# Substitutions in an antibody Fv directed at PurS

A valine on a loop of the target sat at the meeting point of the antibody's variable domains, with side chains from both VH and VL gathered around it. The target was the bacterial phosphoribosylformylglycinamidine synthase subunit PurS. All structures and binding effects described here were computed, and none was measured.

Target sequence: MIVAVNVHLKKGVLDPQGKAVHHALETLGFKDVDGVRVGKQILLDINTDDKEKAIEIAKKAADELLANPVIENYEIEVK

Starting Fv: VH: QVQLVQSGAEVKKPGASVKVSCKAFGYTDEVIVIHWVRQAPGQGLEWVGWIILEDGQTNYAQKFQGRVTMTRDTSISTAYMELSRLRSDDTAVYYCARNGGGLPGFGIWGQGTMVTVSS VL: DIQMTQSPSSVSASVGDRVTIACRASESIGLRLNWYQQRPGKAPQLLIYAAKILQSGVPSRFSGSGSGTDFTLTINSLQPEDFATYYCQQDRGTVFTFGGGTKLEIK

This is the structural model for those sequences.
Amino acid sequence: MIVAVNVHLKKGVLDPQGKAVHHALETLGFKDVDGVRVGKQILLDINTDDKEKAIEIAKKAADELLANPVIENYEIEVK
Amino acid sequence: QVQLVQSGAEVKKPGASVKVSCKAFGYTDEVIVIHWVRQAPGQGLEWVGWIILEDGQTNYAQKFQGRVTMTRDTSISTAYMELSRLRSDDTAVYYCARNGGGLPGFGIWGQGTMVTVSS
Amino acid sequence: DIQMTQSPSSVSASVGDRVTIACRASESIGLRLNWYQQRPGKAPQLLIYAAKILQSGVPSRFSGSGSGTDFTLTINSLQPEDFATYYCQQDRGTVFTFGGGTKLEIK
């Protein structure tokens, strides 16, 4: 089954990529967009049909490798 | 290519302060966390703290709370570590380091800055 | 803070030997454990991250194992260039700590 690890910057961490994208959107005329935050969705193809087991595997992977605990948070989402 | 270049060696007297710089080259639009690690002669590695280059947030090892201040100048992509009230046991090489390629571990290290505290 | 204990503090071995170095965390860190090699007069270099994954360019004679609190760095078929000091380091949270180091001396 597919489990998503949605990794994003912690609140209060400045996002240089988000700033660059926001500036580009303003240049293209998207004046009502007040900010941009960029994250990543890491899709794990987990060889199990047990949803709870798949979530535990994804959480362990995020805790141990996929998220940098200094600057990032994550959420788990079953697809 | 990403690299970290540090300021030159310093000689200080006890009670003084020292400020070491670490300039980041070749970085892109990613968030950069600069760690400071020191090593006294013949001793092991000791983590001092980190600073987020983009916004100046810091976290210090408890041993250095109240004596260390980390700052940055984003216009020149440079982090600084200042250590005050120096004592002889602060004599060490001070390294800056960061993660490489979004992976765990300190994959990129500065060349080190020798700080000597003597009377 | 999470304390990291390395053993032994030094080891002497011959070229071709297998060497193991232990690292213990004071509480579970999962796989949040890195290994560094430091040659005399040089900055440390990352060898292994996430307890088991070799950094790019690291020879396959190096391997890492363990999880939770107990970790091992293994060097198979020791080479002359492996003469160095080795450090473990935890990165589980926002505070970082190194082990005391293991000096590897080649006979």

Residues are numbered sequentially along each chain, and antibody residues are marked VH or VL. In the starting model, that valine, target Val70, lay against VH Val33, VH Trp50 and VL Phe96. CDR-H2 formed hydrogen bonds to the target backbone at Gly12 and Leu14, while CDR-L1 met the end of the helix carrying target Asp63 and Glu64.

## 1. VH D29L

Against the target, the VH D29L mutant was predicted to perform better than the starting design. VH Asp29, in CDR-H1, had only grazed Pro16, Gln17 and Ala20 on a target helix, whereas leucine packed against Gln17. A nonpolar side chain probably suited this uncharged patch better than a carboxylate, which is costly to withdraw from water. The mutant became the running best.

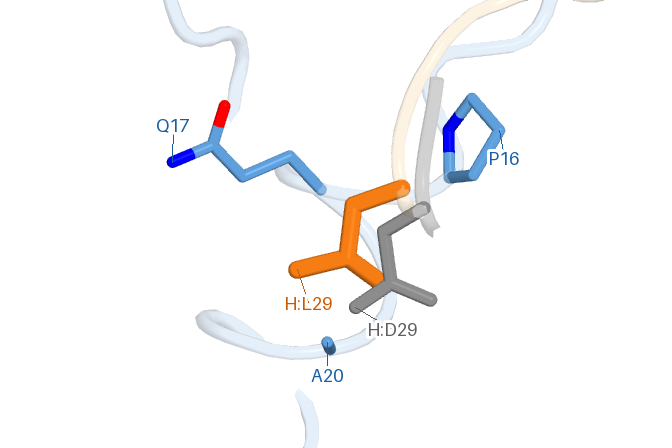
VH D29L beside target Pro16, Gln17 and Ala20, with the old side chain in gray, the new one in orange and target residues in blue. Only one of the repeated predictions is pictured each time, with dashes for its possible hydrogen bonds; only those that persist from model to model count as bonds in the text.

## 2. VL G30Y

Introducing VL G30Y was predicted to weaken binding. VL Gly30, in CDR-L1, had made marginal contact with target Glu64, and the tyrosine rested against that residue. The added contact did not explain the loss, though the loop may have needed the backbone freedom of glycine. The running best was unchanged.

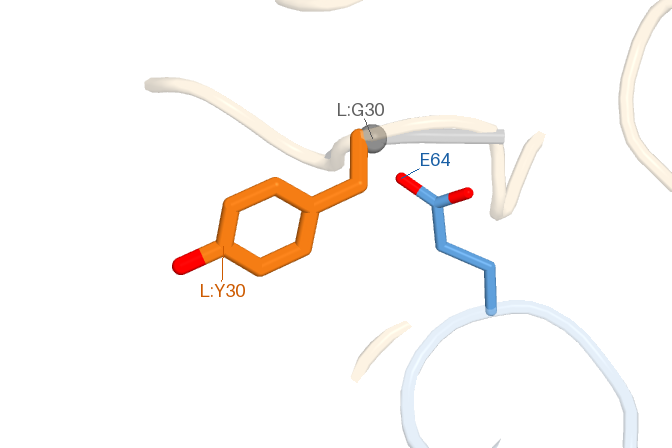
VL G30Y beside target Glu64.

## 3. VH D55A

Modelled binding after VH D55A was worse than that of the running best. VH Asp55, in CDR-H2, had packed against target Leu14 and hydrogen-bonded to its backbone. Alanine merely brushed target Gly12, Val13 and Leu14, and the bond from VH Gln57 to the Gly12 backbone also disappeared. VH Ile52 gained contact with target Val13, apparently too little to offset the missing hydrogen bonds. Aspartate was kept.

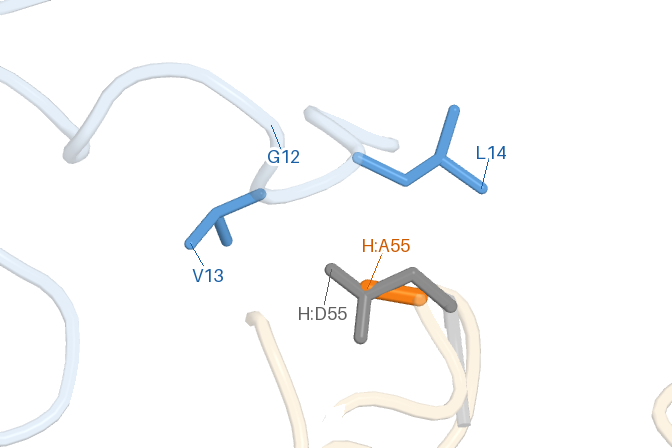
VH D55A with target Gly12, Val13 and Leu14.

## 4. VH D55Q

Mutant VH D55Q gave a predicted loss of affinity. Glutamine lay against target Val13 and Leu14, but its hydrogen bond went to the backbone of Gly12 instead of Leu14, and VH Gln57 lost its own bond to Gly12. The longer side chain seemed to take over a neighbor's role while leaving that of the aspartate unfilled. The substitution was dropped.

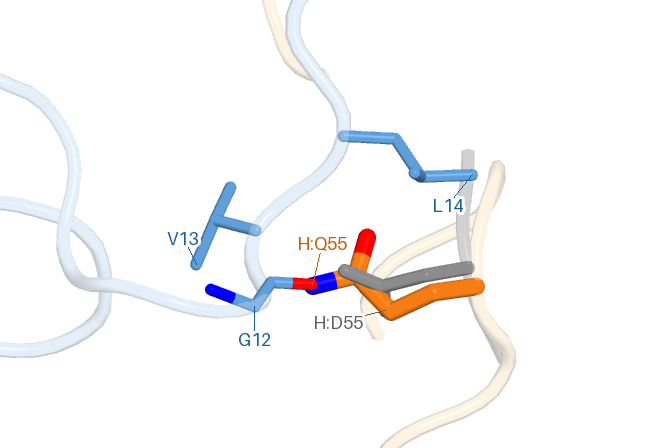
VH D55Q with target Gly12, Val13 and Leu14.

## 5. VH D55R

The VH D55R mutant was computed to perform worse against the target than the running best. Arginine preserved the packing against target Leu14 but lost the backbone hydrogen bond. Aspartate can accept a bond from a backbone NH, whereas the arginine side chain is a donor. Alanine, glutamine and arginine all lacked the bond to Leu14, which suggested a shared cause for their losses. VH Asp55 stayed.

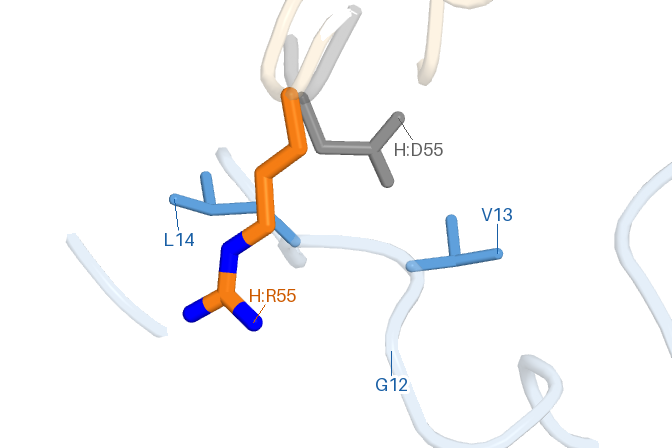
VH D55R with target Gly12, Val13 and Leu14.

## 6. VH L29H/P104F

With VH L29H/P104F introduced, binding was expected to weaken sharply. In the running best, VH Leu29 lay against target Gln17, and VH Pro104 in CDR-H3 against target Leu65. The mutant could not be placed reliably on the target, so its contacts were unknown. Histidine added polarity, and phenylalanine exchanged a compact, rigid residue for a bulky one. Either or both could have been responsible, and neither was retained.

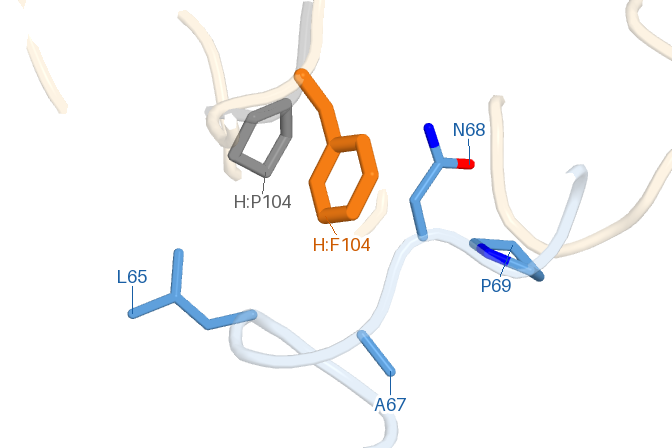
The VH P104F substitution with target Leu65, Ala67, Asn68 and Pro69.

## 7. VL R32S

Predicted binding after VL R32S was far worse than that of the running best. VL Arg32, in CDR-L1, had hydrogen-bonded to the backbone of target Asp63 and Ala67 while lying along Glu64. With serine there, no dependable binding orientation emerged. Helix ends often expose carbonyl oxygens that suit a positively charged donor, and serine was probably too short to bridge them. Arginine was kept.

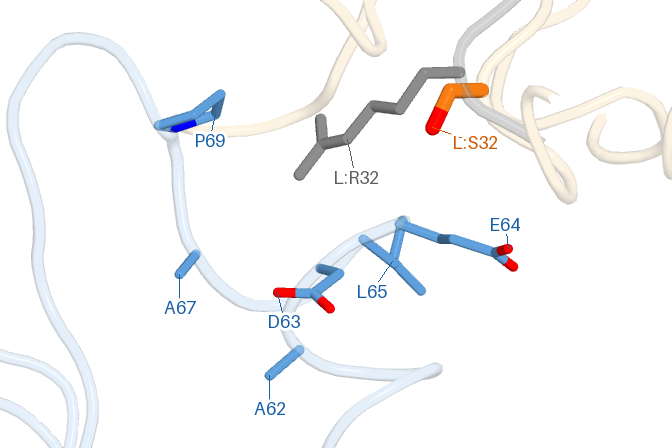
VL R32S with target Ala62, Asp63, Glu64, Leu65, Ala67 and Pro69.

## 8. VH T58I/L103R

Mutant VH T58I/L103R brought a predicted gain in affinity. Neither VH position 58 in CDR-H2 nor VH position 103 in CDR-H3 touched the target consistently, before or after, so the contacts offered no explanation. A change in loop conformation was conceivable, as was long-range attraction between the arginine and acidic target residues, but neither substitution was tested alone. Both were carried forward, joining VH D29L in the running best.

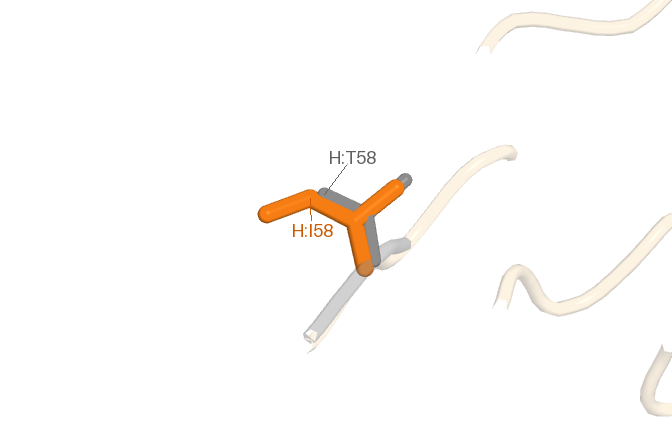
The VH T58I substitution, with no target residue near enough to be drawn.

## 9. VH P104L

Against the target, the VH P104L mutant fared worse than the running best in the predictions. Leucine packed against target Leu65 just as proline had, so no lost contact accounted for the decline. Proline restricts its own backbone and may have held CDR-H3 in a useful shape. It remained in place.

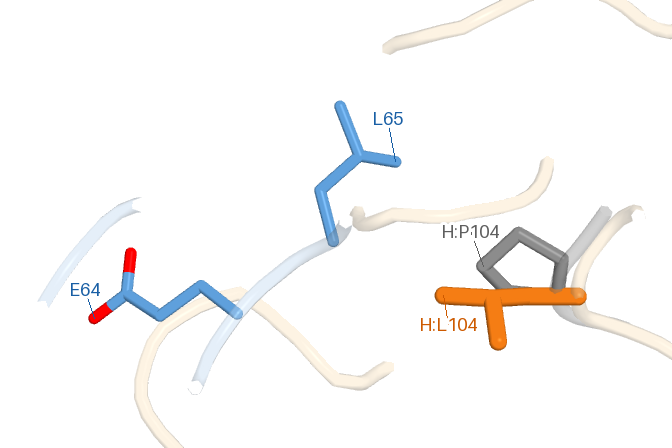
VH P104L beside target Glu64 and Leu65.

## 10. VH E54Q

Introducing VH E54Q was predicted to improve binding. VH Glu54, in CDR-H2, had met target Pro16 in the starting model, but in the running best it only skimmed target Leu14. Glutamine packed against both. The two side chains are nearly the same size, so the likely advantage was that a neutral amide settles against nonpolar groups more easily than a charged carboxylate. The substitution joined the running best.

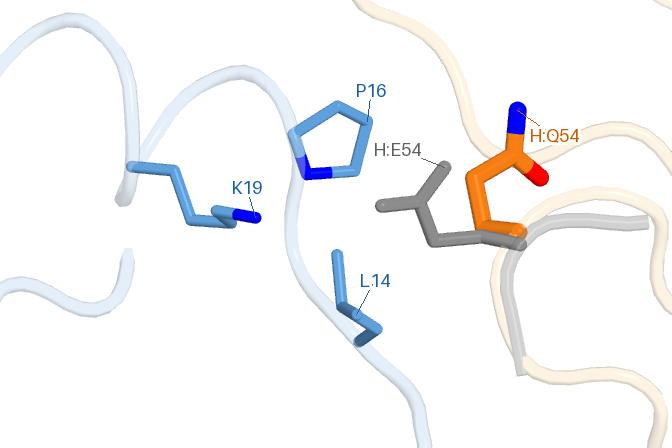
VH E54Q with target Leu14, Pro16 and Lys19.

## 11. VL K52R

Computed binding after VL K52R was on par with that of the running best. Neither lysine nor arginine at this CDR-L2 position made lasting contact with the target, and the exchange preserved the positive charge, consistent with the lack of effect. Lysine was retained.

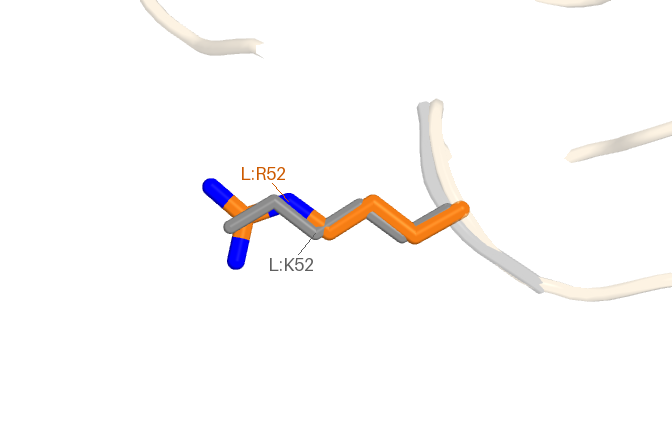
VL K52R, with no target residue near enough to be drawn.

## 12. VH V31W/VL R32V

Mutant VH V31W/VL R32V showed a large predicted loss of affinity. VH Val31, in CDR-H1, had nestled among target Leu9, Val13 and Ile71, while VL Arg32 had bonded to the backbone of target Asp63 and Ala67. The mutant complex was too uncertain for its contacts to be read. Tryptophan may have crowded the hydrophobic patch, and a valine side chain could not replace the arginine's hydrogen bonds. Because VL R32S alone had already been very damaging, the cost of the tryptophan remained unknown. Both substitutions were discarded.

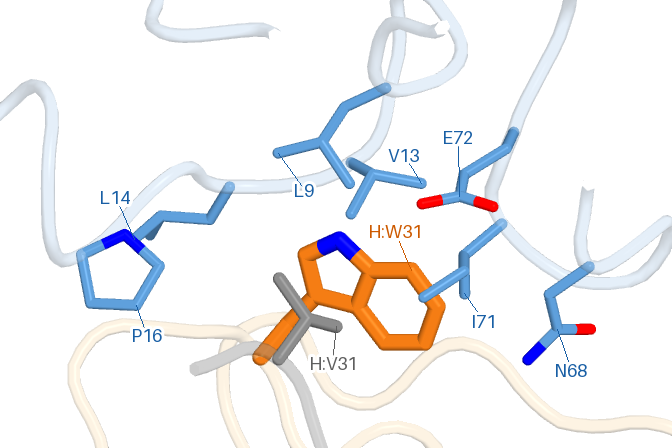
VH V31W, laid onto the earlier design's pose, with target residues including Leu9, Val13 and Ile71.

## 13. VL L31K/R32M

The VL L31K/R32M mutant was predicted to perform far worse than the running best. VL Leu31 and VL Arg32 had both rested against target Glu64, and the mutant yielded no trustworthy placement. Methionine offered much of arginine's length without its charge or donor groups, and a lysine next door apparently did not compensate. This fitted a need for the arginine's bonds to the target backbone, although losing the leucine might also have contributed. The running best stood.

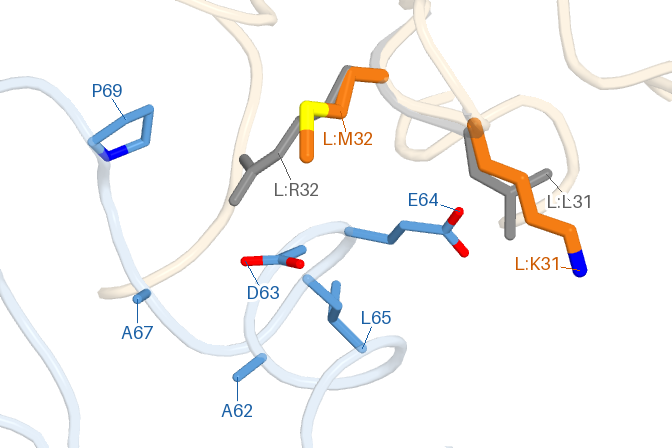
VL L31K/R32M, laid onto the earlier design's pose, with target residues including Asp63, Glu64 and Ala67.

## 14. VH F106W

With VH F106W introduced, binding was expected to stay about the same. This CDR-H3 position had no persistent contact with the target as either phenylalanine or tryptophan. The larger ring seemed to be tolerated without adding anything, and it was not carried forward.

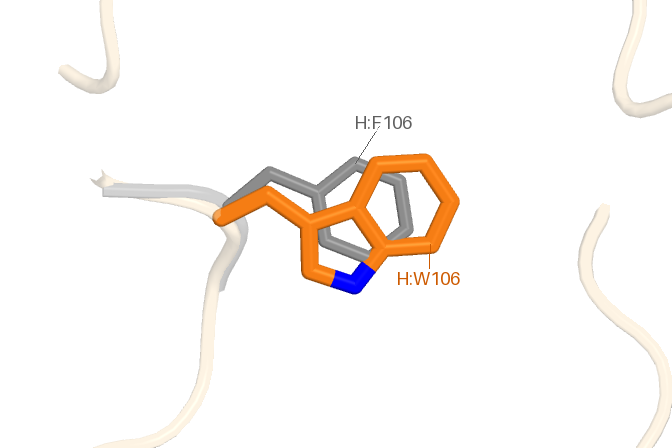
VH F106W, with no target residue close enough to appear.

## 15. VL V95T

Modelled binding after VL V95T roughly matched that of the running best. Although adjacent in CDR-L3 to VL Phe96, which touched target Val70, this position did not steadily engage the target with either side chain. Swapping a methyl for a hydroxyl presumably mattered little outside the contact surface. Valine stayed.

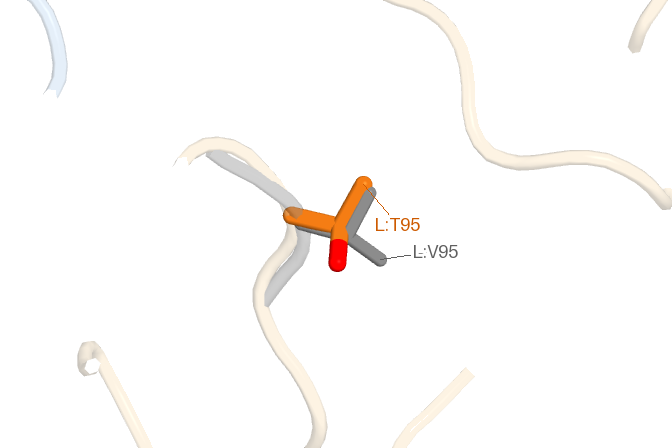
VL V95T, with no target residue close enough to appear.

## 16. VH V33T

Mutant VH V33T gave a steep predicted loss of affinity. VH Val33, in CDR-H1, had packed against target Val70, whereas threonine made only glancing contact with Val70 and Ile71. VH Gln54 also lost its packing against target Leu14. Since threonine and valine have nearly the same shape, the probable cause was a hydroxyl placed in a hydrophobic contact. The substitution was rejected.

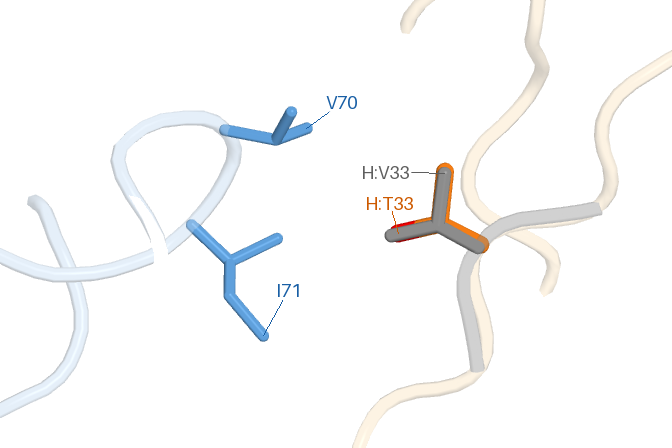
VH V33T beside target Val70 and Ile71.

## The final design and the preferences of PurS

The best design overall carried VH D29L/E54Q/T58I/L103R with an unchanged VL. It was predicted to bind far better than the starting Fv, and its interface was modelled with confidence.

Final Fv: VH: QVQLVQSGAEVKKPGASVKVSCKAFGYTLEVIVIHWVRQAPGQGLEWVGWIILQDGQINYAQKFQGRVTMTRDTSISTAYMELSRLRSDDTAVYYCARNGGGRPGFGIWGQGTMVTVSS VL: DIQMTQSPSSVSASVGDRVTIACRASESIGLRLNWYQQRPGKAPQLLIYAAKILQSGVPSRFSGSGSGTDFTLTINSLQPEDFATYYCQQDRGTVFTFGGGTKLEIK

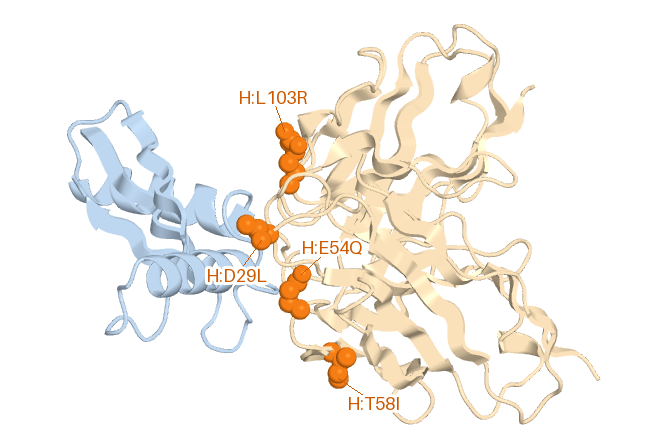
The whole final complex, with the target in pale blue, the Fv in pale orange and side chains that differ from the start as orange spheres.

The predictions favored a nonpolar center over target Val70 and Ile71. Valine at VH 33 had the clearest support, since even threonine was very costly there. VH Val31, VH Trp50, VH Ile52 and VL Phe96 completed that surface, though none was varied alone.

On either side, the favored side chains hydrogen-bonded to the target backbone: VL Arg32 to Asp63 and Ala67, VH Asp55 to Leu14, and VH Gln57 to Gly12. At the rim, uncharged residues did better than acidic ones, with VH Leu29 against target Gln17 and Ala20 and VH Gln54 against target Leu14 and Pro16. Proline was preferred at VH 104, beside target Leu65, and VH Ile58 and VH Arg103 helped as a pair for reasons the contacts did not reveal.

The predictions argued against adding polarity at VH 33, replacing VL Arg32 or VH Asp55, and putting bulkier residues in place of VL Gly30 or VH Pro104. Removing an acidic side chain was favored where it only brushed the target, and disfavored where it held a hydrogen bond to the backbone.